Client: An asparagine beside a cluster of tyrosines marks this site on a bacterial Protein NO VEIN C-terminal domain-containing protein. The target is: MRPDGGYVIEIKGVADNGATDAAYYNPRSIHVAKAQASREGSTIKLYIELRDVNYPGSHYVLSYDPKTDQLNGTYYQAVAKETYEIFFERMK

The starting nanobody is: QLQLVESGGGLVQAGGSLRLSCTASGSAYNMGWFRQGPGKEREFVAVINVETGSTYYVDSVKGRFTISRDNAKNTLYLQMNSLKSEDTAVYYCAAETIPDYGPRYWGKGTRVTVSS

The predicted pose of the binder on its target:
Amino acid sequence: MRPDGGYVIEIKGVADNGATDAAYYNPRSIHVAKAQASREGSTIKLYIELRDVNYPGSHYVLSYDPKTDQLNGTYYQAVAKETYEIFFERMK
Amino acid sequence: QLQLVESGGGLVQAGGSLRLSCTASGSAYNMGWFRQGPGKEREFVAVINVETGSTYYVDSVKGRFTISRDNAKNTLYLQMNSLKSEDTAVYYCAAETIPDYGPRYWGKGTRVTVSS
Repeated sequence: MRPDGGYVIEIKGVADNGATDAAYYNPRSIHVAKAQASREGSTIKLYIELRDVNYPGSHYVLSYDPKTDQLNGTYYQAVAKETYEIFFERMK
Repeated sequence: QLQLVESGGGLVQAGGSLRLSCTASGSAYNMGWFRQGPGKEREFVAVINVETGSTYYVDSVKGRFTISRDNAKNTLYLQMNSLKSEDTAVYYCAAETIPDYGPRYWGKGTRVTVSS
């Protein structure tokens, strides 16, 4: 969950090639057009692309930080064409 | 710019109820409630999507708090039931005008104190 707005990523599964079954909510379900997990060195990366009404290719570029158990990275808001630094924390 | 004015805070005993209101001067994509307890950082409480009415709550308030909106009055509500001492905080109304940008407009807050 992004604590600044209550936005939720759900990771349902990751295939061997890194293709990721993901869902995204704010708070309605937003269509995930593409989700890809990968490894860059020792770091797990996650890319999530949103395509829906008001989401014309908005996307996350995220890295997992095992020390904090957070996903840290950027959100590109395709309507505004602006990029923000953000994080997701694990829901309890 | 979008202005948000909260009201309805006060002192209440544990187990009691309060209803917070927030009047908005304009339109938003999402509206929500955040709170800041003594010595704590501000935390997310609940959000409603203005167009669809979809809602989401932090787990600690699910089943006790209800977010709602009156479109005709452009007013956001938070019905708080079964209040606990840990719900003591300043409650902030927030508005997000750009999808997933985060709230950019904030009220000044209304204080809620829950006594045991």

How do they meet?

Consultant: Every structure and binding effect here is computed, not measured. With each chain numbered sequentially, the binder's CDR3 loop places Asp100 against target Asn26 and its neighboring tyrosines. Binder Phe34, Phe44 and Tyr56 cover the target's N-terminal stretch. Each variant builds on the best design so far, the template.

Client: Binder Tyr29 hydrogen-bonds to target Tyr55. Asp100 hydrogen-bonds to target Tyr24, Asn26 and Tyr55, lies against Tyr7 and Tyr75, and has a backbone bond to Arg2. What would you expect from Tyr29→Phe/Asp100→Glu?

Consultant: Expect stronger binding, probably, making this the template. Glu100 keeps the same partners, while Phe29 loses the hydrogen bond and only grazes target Asn26, Asn54 and Tyr55. The longer acid may fit more comfortably, but this pair cannot assign credit.

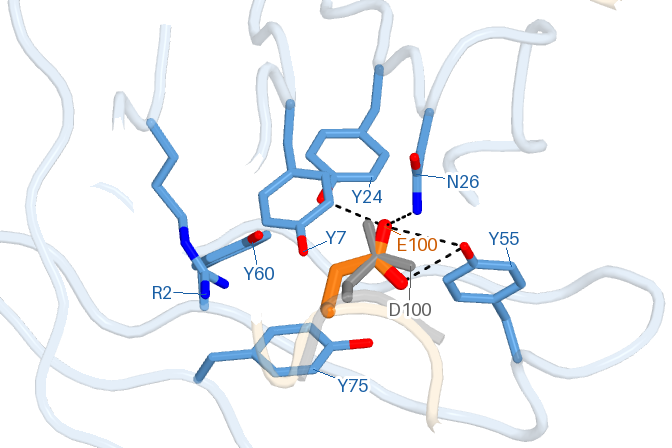
Asp100→Glu, old side chain gray and new orange, with target residues including Tyr24, Asn26 and Tyr55 in blue. Dashes in these pictures mark polar contacts in a single prediction; only those that persist from model to model count as bonds in the text.

Client: Binder Tyr56 rests against target Gly6, Val8, Pro27 and Met91, and Glu100 sits among the tyrosines. Does Tyr56→Phe/Glu100→Met improve, impair or maintain binding?

Consultant: It likely impairs binding severely, with no reliable complex predicted. Methionine cannot reproduce the carboxylate's hydrogen bonds, a plausible cause, though both edits are suspects here.

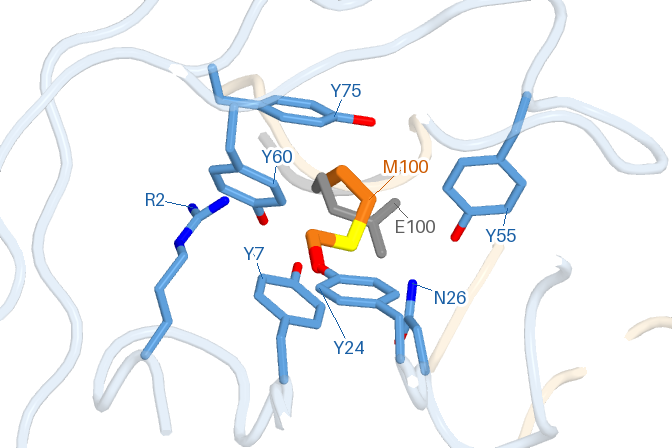
Glu100→Met with target Tyr7, Tyr24, Asn26 and Tyr55.

Client: Where does Tyr56→Phe alone stand, on that same patch?

Consultant: Ahead of the template in predicted binding, so it carries forward. Phe56 keeps its neighbors, and both it and binder Phe44 gain contact with target Met1. This largely nonpolar patch probably prefers a ring with no hydroxyl to strip of water.

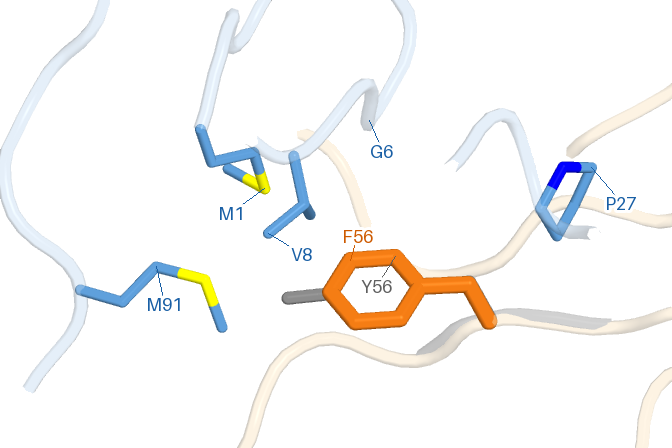
Tyr56→Phe with target Met1, Gly6, Val8, Pro27 and Met91.

Client: Binder Gly102 has a backbone hydrogen bond to target Tyr7. Assuming Gly102→Val, is binding predicted to drop?

Consultant: Yes, it is predicted to drop. Val102 trades that bond for packing and a backbone bond with target Tyr84, and Glu100 loses its link to target Arg2. Making room for a side chain seems to shift the loop.

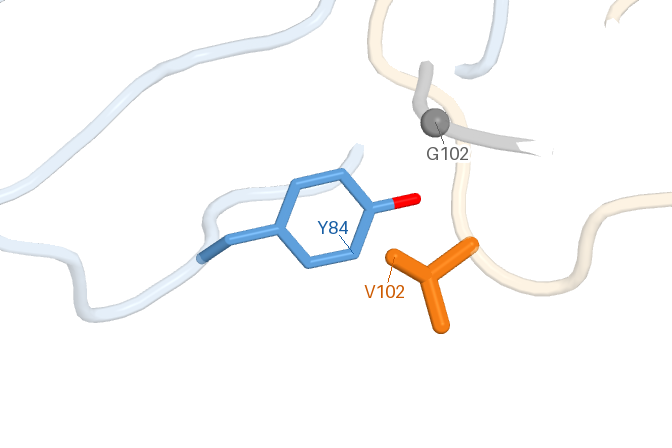
Gly102→Val with target Tyr84, the old binder overlaid on the new pose.

Client: Binder Phe29, in CDR1, only brushes target Asn26, Asn54 and Tyr55. What should I expect from Phe29→Tyr?

Consultant: Expect weaker binding, although the hydrogen bond to target Tyr55 returns. The contacts don't explain this, but it suggests phenylalanine contributes to the earlier paired gain.

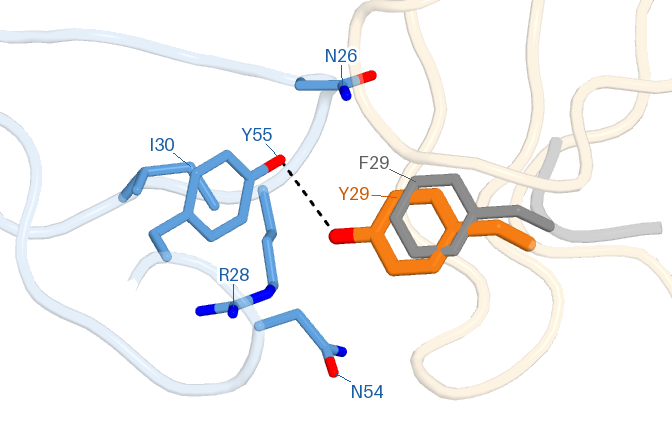
Phe29→Tyr with target Asn26, Asn54 and Tyr55.

Client: Binder Glu100 hydrogen-bonds to target Tyr24, Asn26 and Tyr55. Estimate the effect of Glu100→Trp.

Consultant: Predicted binding is badly impaired, and the binder finds no convincing placement. An indole is probably too bulky, and it lacks the oxygens that accept those bonds.

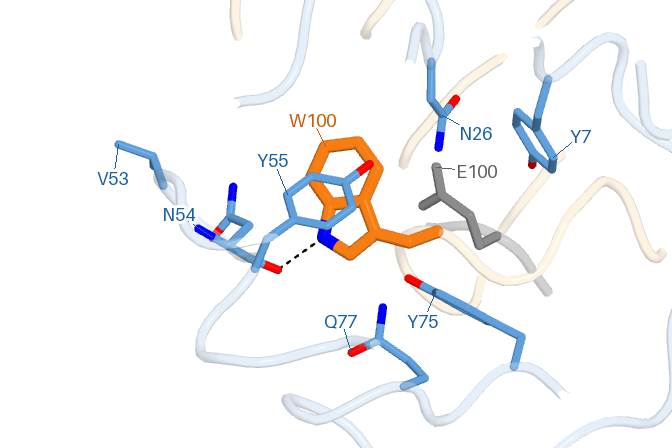
Glu100→Trp with target Tyr7, Asn26, Tyr55 and Tyr75.

Client: Binder Pro103 just skims target Asp4. Where does Pro103→Lys stand?

Consultant: Far behind the template, as modelled. Lys103 finds no lasting partner, and binder Phe34, Phe44 and Phe56 lose target Asp4, Met1 and Pro27, respectively. Proline's rigid ring may hold CDR3 in shape despite its scant contact.

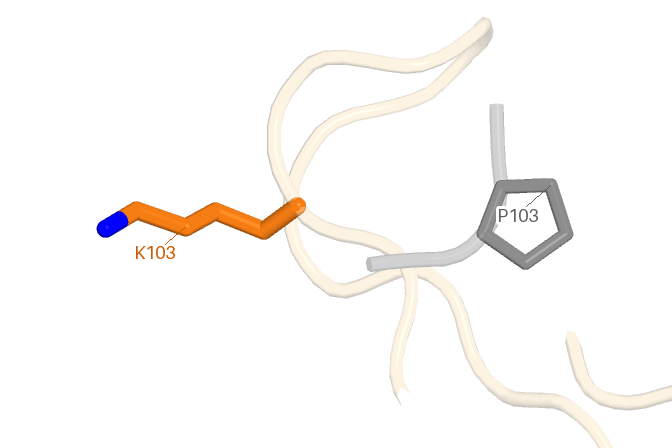
Pro103→Lys, the old binder overlaid on the new pose, with no target residue near enough to draw.

Client: Binder Asn49 lightly touches target Pro27, while Tyr101 hydrogen-bonds to target Glu82 and Tyr84 and leans on the latter. With Asn49→Tyr/Tyr101→Phe, does binding drop?

Consultant: Yes, it is predicted to drop sharply, leaving no trustworthy pose. Crowding at 49 or the missing hydroxyl at 101 could be responsible, and the pair cannot separate them.

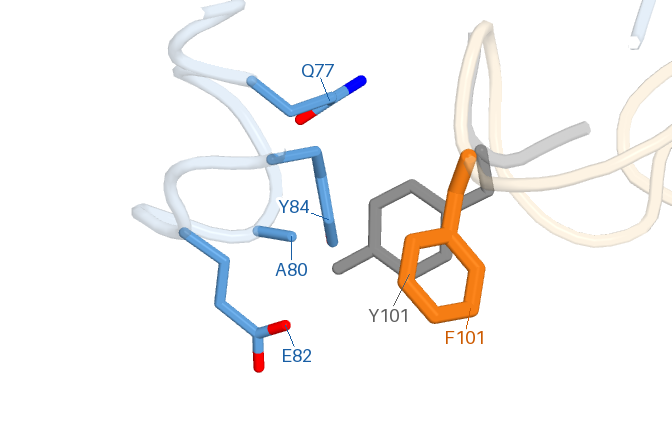
Tyr101→Phe with target Gln77, Ala80, Glu82 and Tyr84.

Client: What would you expect from Gly102→Arg, where the binder's backbone meets target Tyr7?

Consultant: Expect weaker binding. Arg102 leaves Tyr7 for target Tyr84 and the backbone of Glu85, with its charge near target Arg2. Repulsion may contribute, but the lost Tyr7 bond, shared with valine, suggests loop displacement.

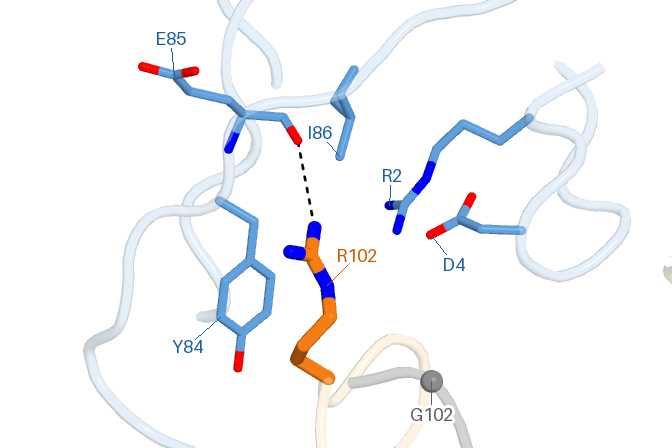
Gly102→Arg with target Arg2, Tyr84 and Glu85, the old binder overlaid on the new pose.

Client: Binder Glu100 also lies against the target's tyrosine rings. Does Glu100→Phe improve, impair or maintain binding?

Consultant: It likely impairs it greatly, with no dependable docking predicted. Aromatic neighbors need not call for an aromatic partner: here their hydroxyls apparently want hydrogen-bond acceptors.

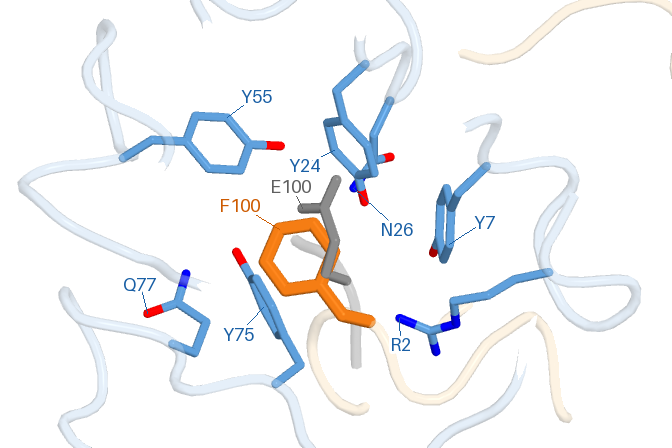
Glu100→Phe with target Tyr7, Tyr24, Tyr55 and Tyr75.

Client: Where does Gly102→Leu stand, replacing the glycine bonded to target Tyr7?

Consultant: Far behind in predicted binding. Like valine, Leu102 settles against target Tyr84, while the backbone bonds to target Tyr7 and Arg2 disappear. The added hydrophobic contact seems a poor exchange.

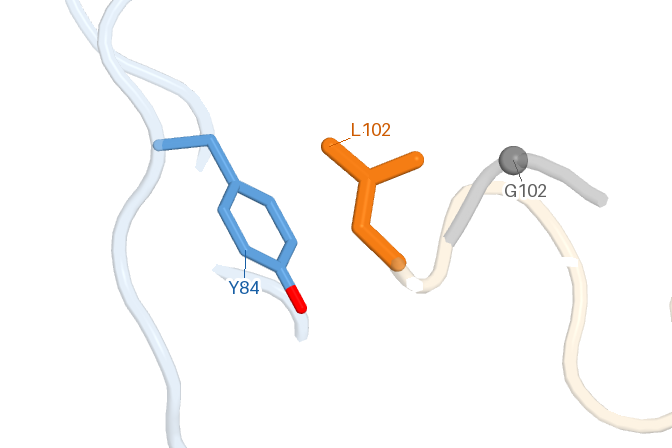
Gly102→Leu with target Tyr84, the old binder overlaid on the new pose.

Client: Binder Thr55, in CDR2, hardly reaches target Pro27. Assuming Thr55→Asp, is binding predicted to drop?

Consultant: No, it is predicted to stay about level, and the template keeps threonine. Asp55 makes the same glancing contact, so this position is probably too peripheral for the charge to matter.

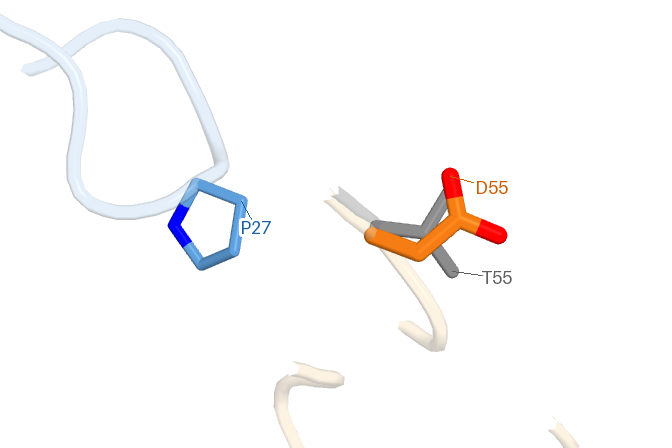
Thr55→Asp with target Pro27.

Client: What would you expect from Glu100→Gln, given the acid's bonds to target Tyr24, Asn26 and Tyr55?

Consultant: Expect much weaker binding, with no credible complex. Glutamine is nearly the same size, but neutral, and swaps an accepting oxygen for a donating nitrogen. That points to a need for the carboxylate itself.

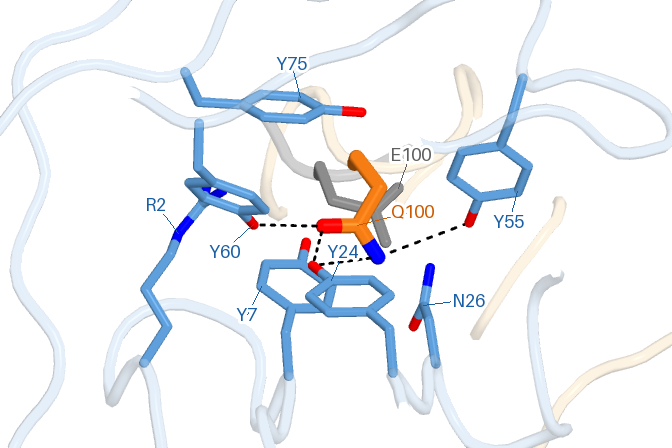
Glu100→Gln with target Tyr24, Asn26 and Tyr55.

Client: Binder Ile98 rests on target Gln77, and Gly102 bonds to target Tyr7. Estimate the effect of Ile98→Tyr/Gly102→Phe.

Consultant: A large impairment is predicted. Tyr98 hydrogen-bonds to target Asn54 and touches Val79, while Phe102 moves onto target Tyr84. Losing the Tyr7 bond fits the other edits at 102, though Tyr98 may also cost something.

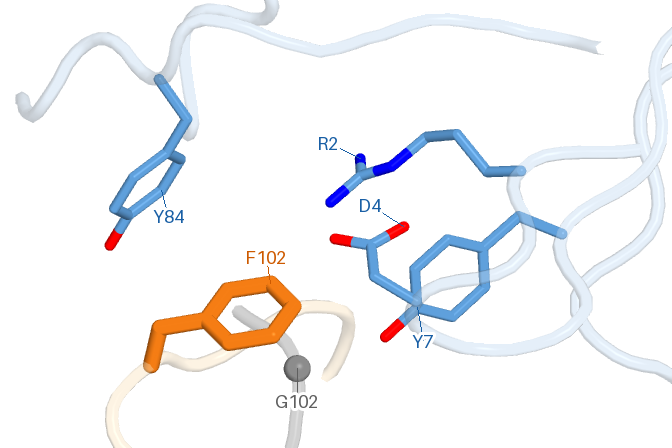
Gly102→Phe with target Tyr7 and Tyr84, the old binder overlaid on the new pose.

Client: Binder Phe29 grazes the target around Tyr55, and Phe56 covers the nonpolar patch around target Val8. Where does Phe29→Glu/Phe56→Tyr stand?

Consultant: Far behind the template, by prediction. Glu29 forms a salt bridge with target Arg28, but Tyr56 gives up target Met1, Gly6 and Met91 while gaining Tyr25, and binder Pro99 loses its backbone bond to target Gln77. Tyrosine is already less favored at 56, and Glu29's share is unclear.

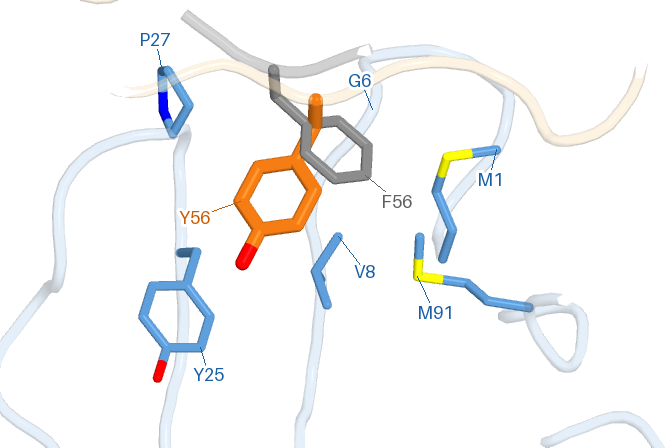
Phe56→Tyr with target Met1, Val8, Tyr25, Pro27 and Met91.

Client: Assume Ile98→Asn/Gly102→Met, changing the residues that meet target Gln77 and Tyr7. Does binding drop?

Consultant: Yes, a steep fall is predicted. Asn98 has no stable partner, and Met102 lies against target Tyr84 without the Tyr7 bond. Either edit could unsettle CDR3.

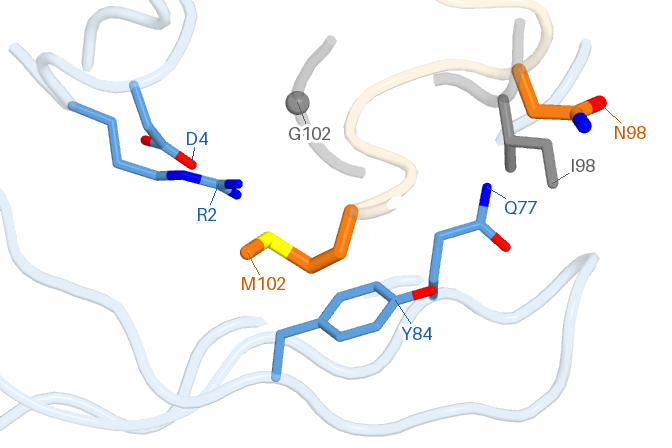
Ile98→Asn/Gly102→Met with target Gln77 and Tyr84, the old binder overlaid on the new pose.

Client: What would you expect from Gly102→Tyr alone, at that backbone contact with target Tyr7?

Consultant: Expect far weaker binding. Tyr102 hydrogen-bonds to target Asp4 and touches Tyr84, but the Tyr7 bond goes, and binder Phe44 and Phe56 lose target Met1 and Pro27. Again a side chain appears to change how the binder sits.

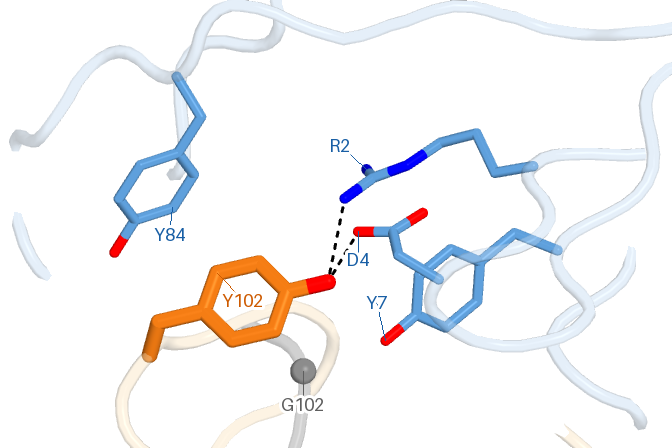
Gly102→Tyr with target Asp4, Tyr7 and Tyr84, the old binder overlaid on the new pose.

Client: Binder Tyr101 hydrogen-bonds to target Glu82 and Tyr84 and lies against the latter's ring. Does Tyr101→Arg improve, impair or maintain binding?

Consultant: It is predicted to improve binding greatly, and becomes the template. Arg101 forms a salt bridge with target Glu82 and stays against Tyr84. Arginine probably suits both, offering a positive charge to the acid and a long, flat-ended side chain to the ring.

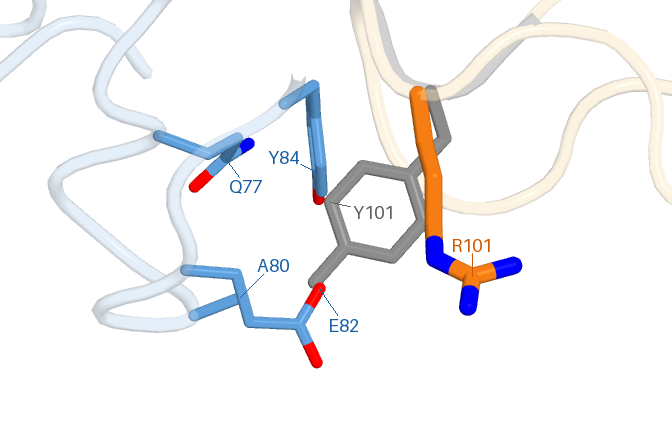
Tyr101→Arg with target Gln77, Ala80, Glu82 and Tyr84.

Client: Which design is best overall?

Consultant: The one carrying Tyr29→Phe/Tyr56→Phe/Asp100→Glu/Tyr101→Arg, with a confidently modelled interface and predicted binding far above the start: QLQLVESGGGLVQAGGSLRLSCTASGSAFNMGWFRQGPGKEREFVAVINVETGSTFYVDSVKGRFTISRDNAKNTLYLQMNSLKSEDTAVYYCAAETIPERGPRYWGKGTRVTVSS

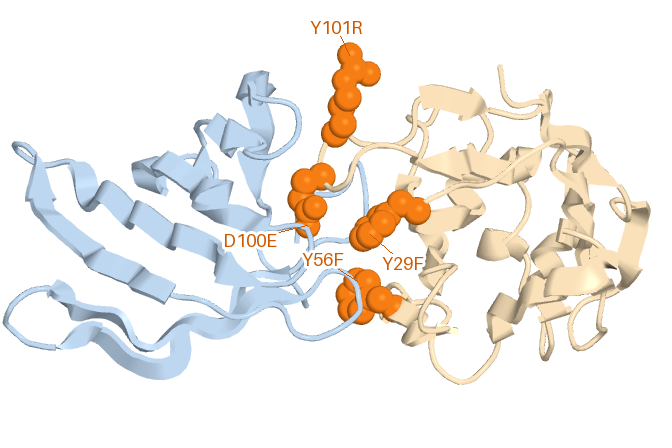
The final complex, target pale blue and binder pale orange, with side chains that differ from the start as orange spheres.

Client: What does this target want from a binder?

Consultant: The predictions favor a CDR3 with a carboxylate at 100 for target Tyr24, Asn26 and Tyr55, though glutamate's advantage over aspartate is never isolated. Next come arginine at 101 for target Glu82 and Tyr84, glycine at 102 for the backbone bond to target Tyr7, and proline at 103, probably for loop shape. Elsewhere they favor phenylalanine at 56 for the nonpolar patch, and phenylalanine over tyrosine at 29, while 55 tolerates aspartate.

They argue against neutral replacements at 100, side chains at 102 and lysine at 103. A new hydrogen bond or salt bridge does not ensure stronger predicted binding, especially when established contacts disappear alongside it.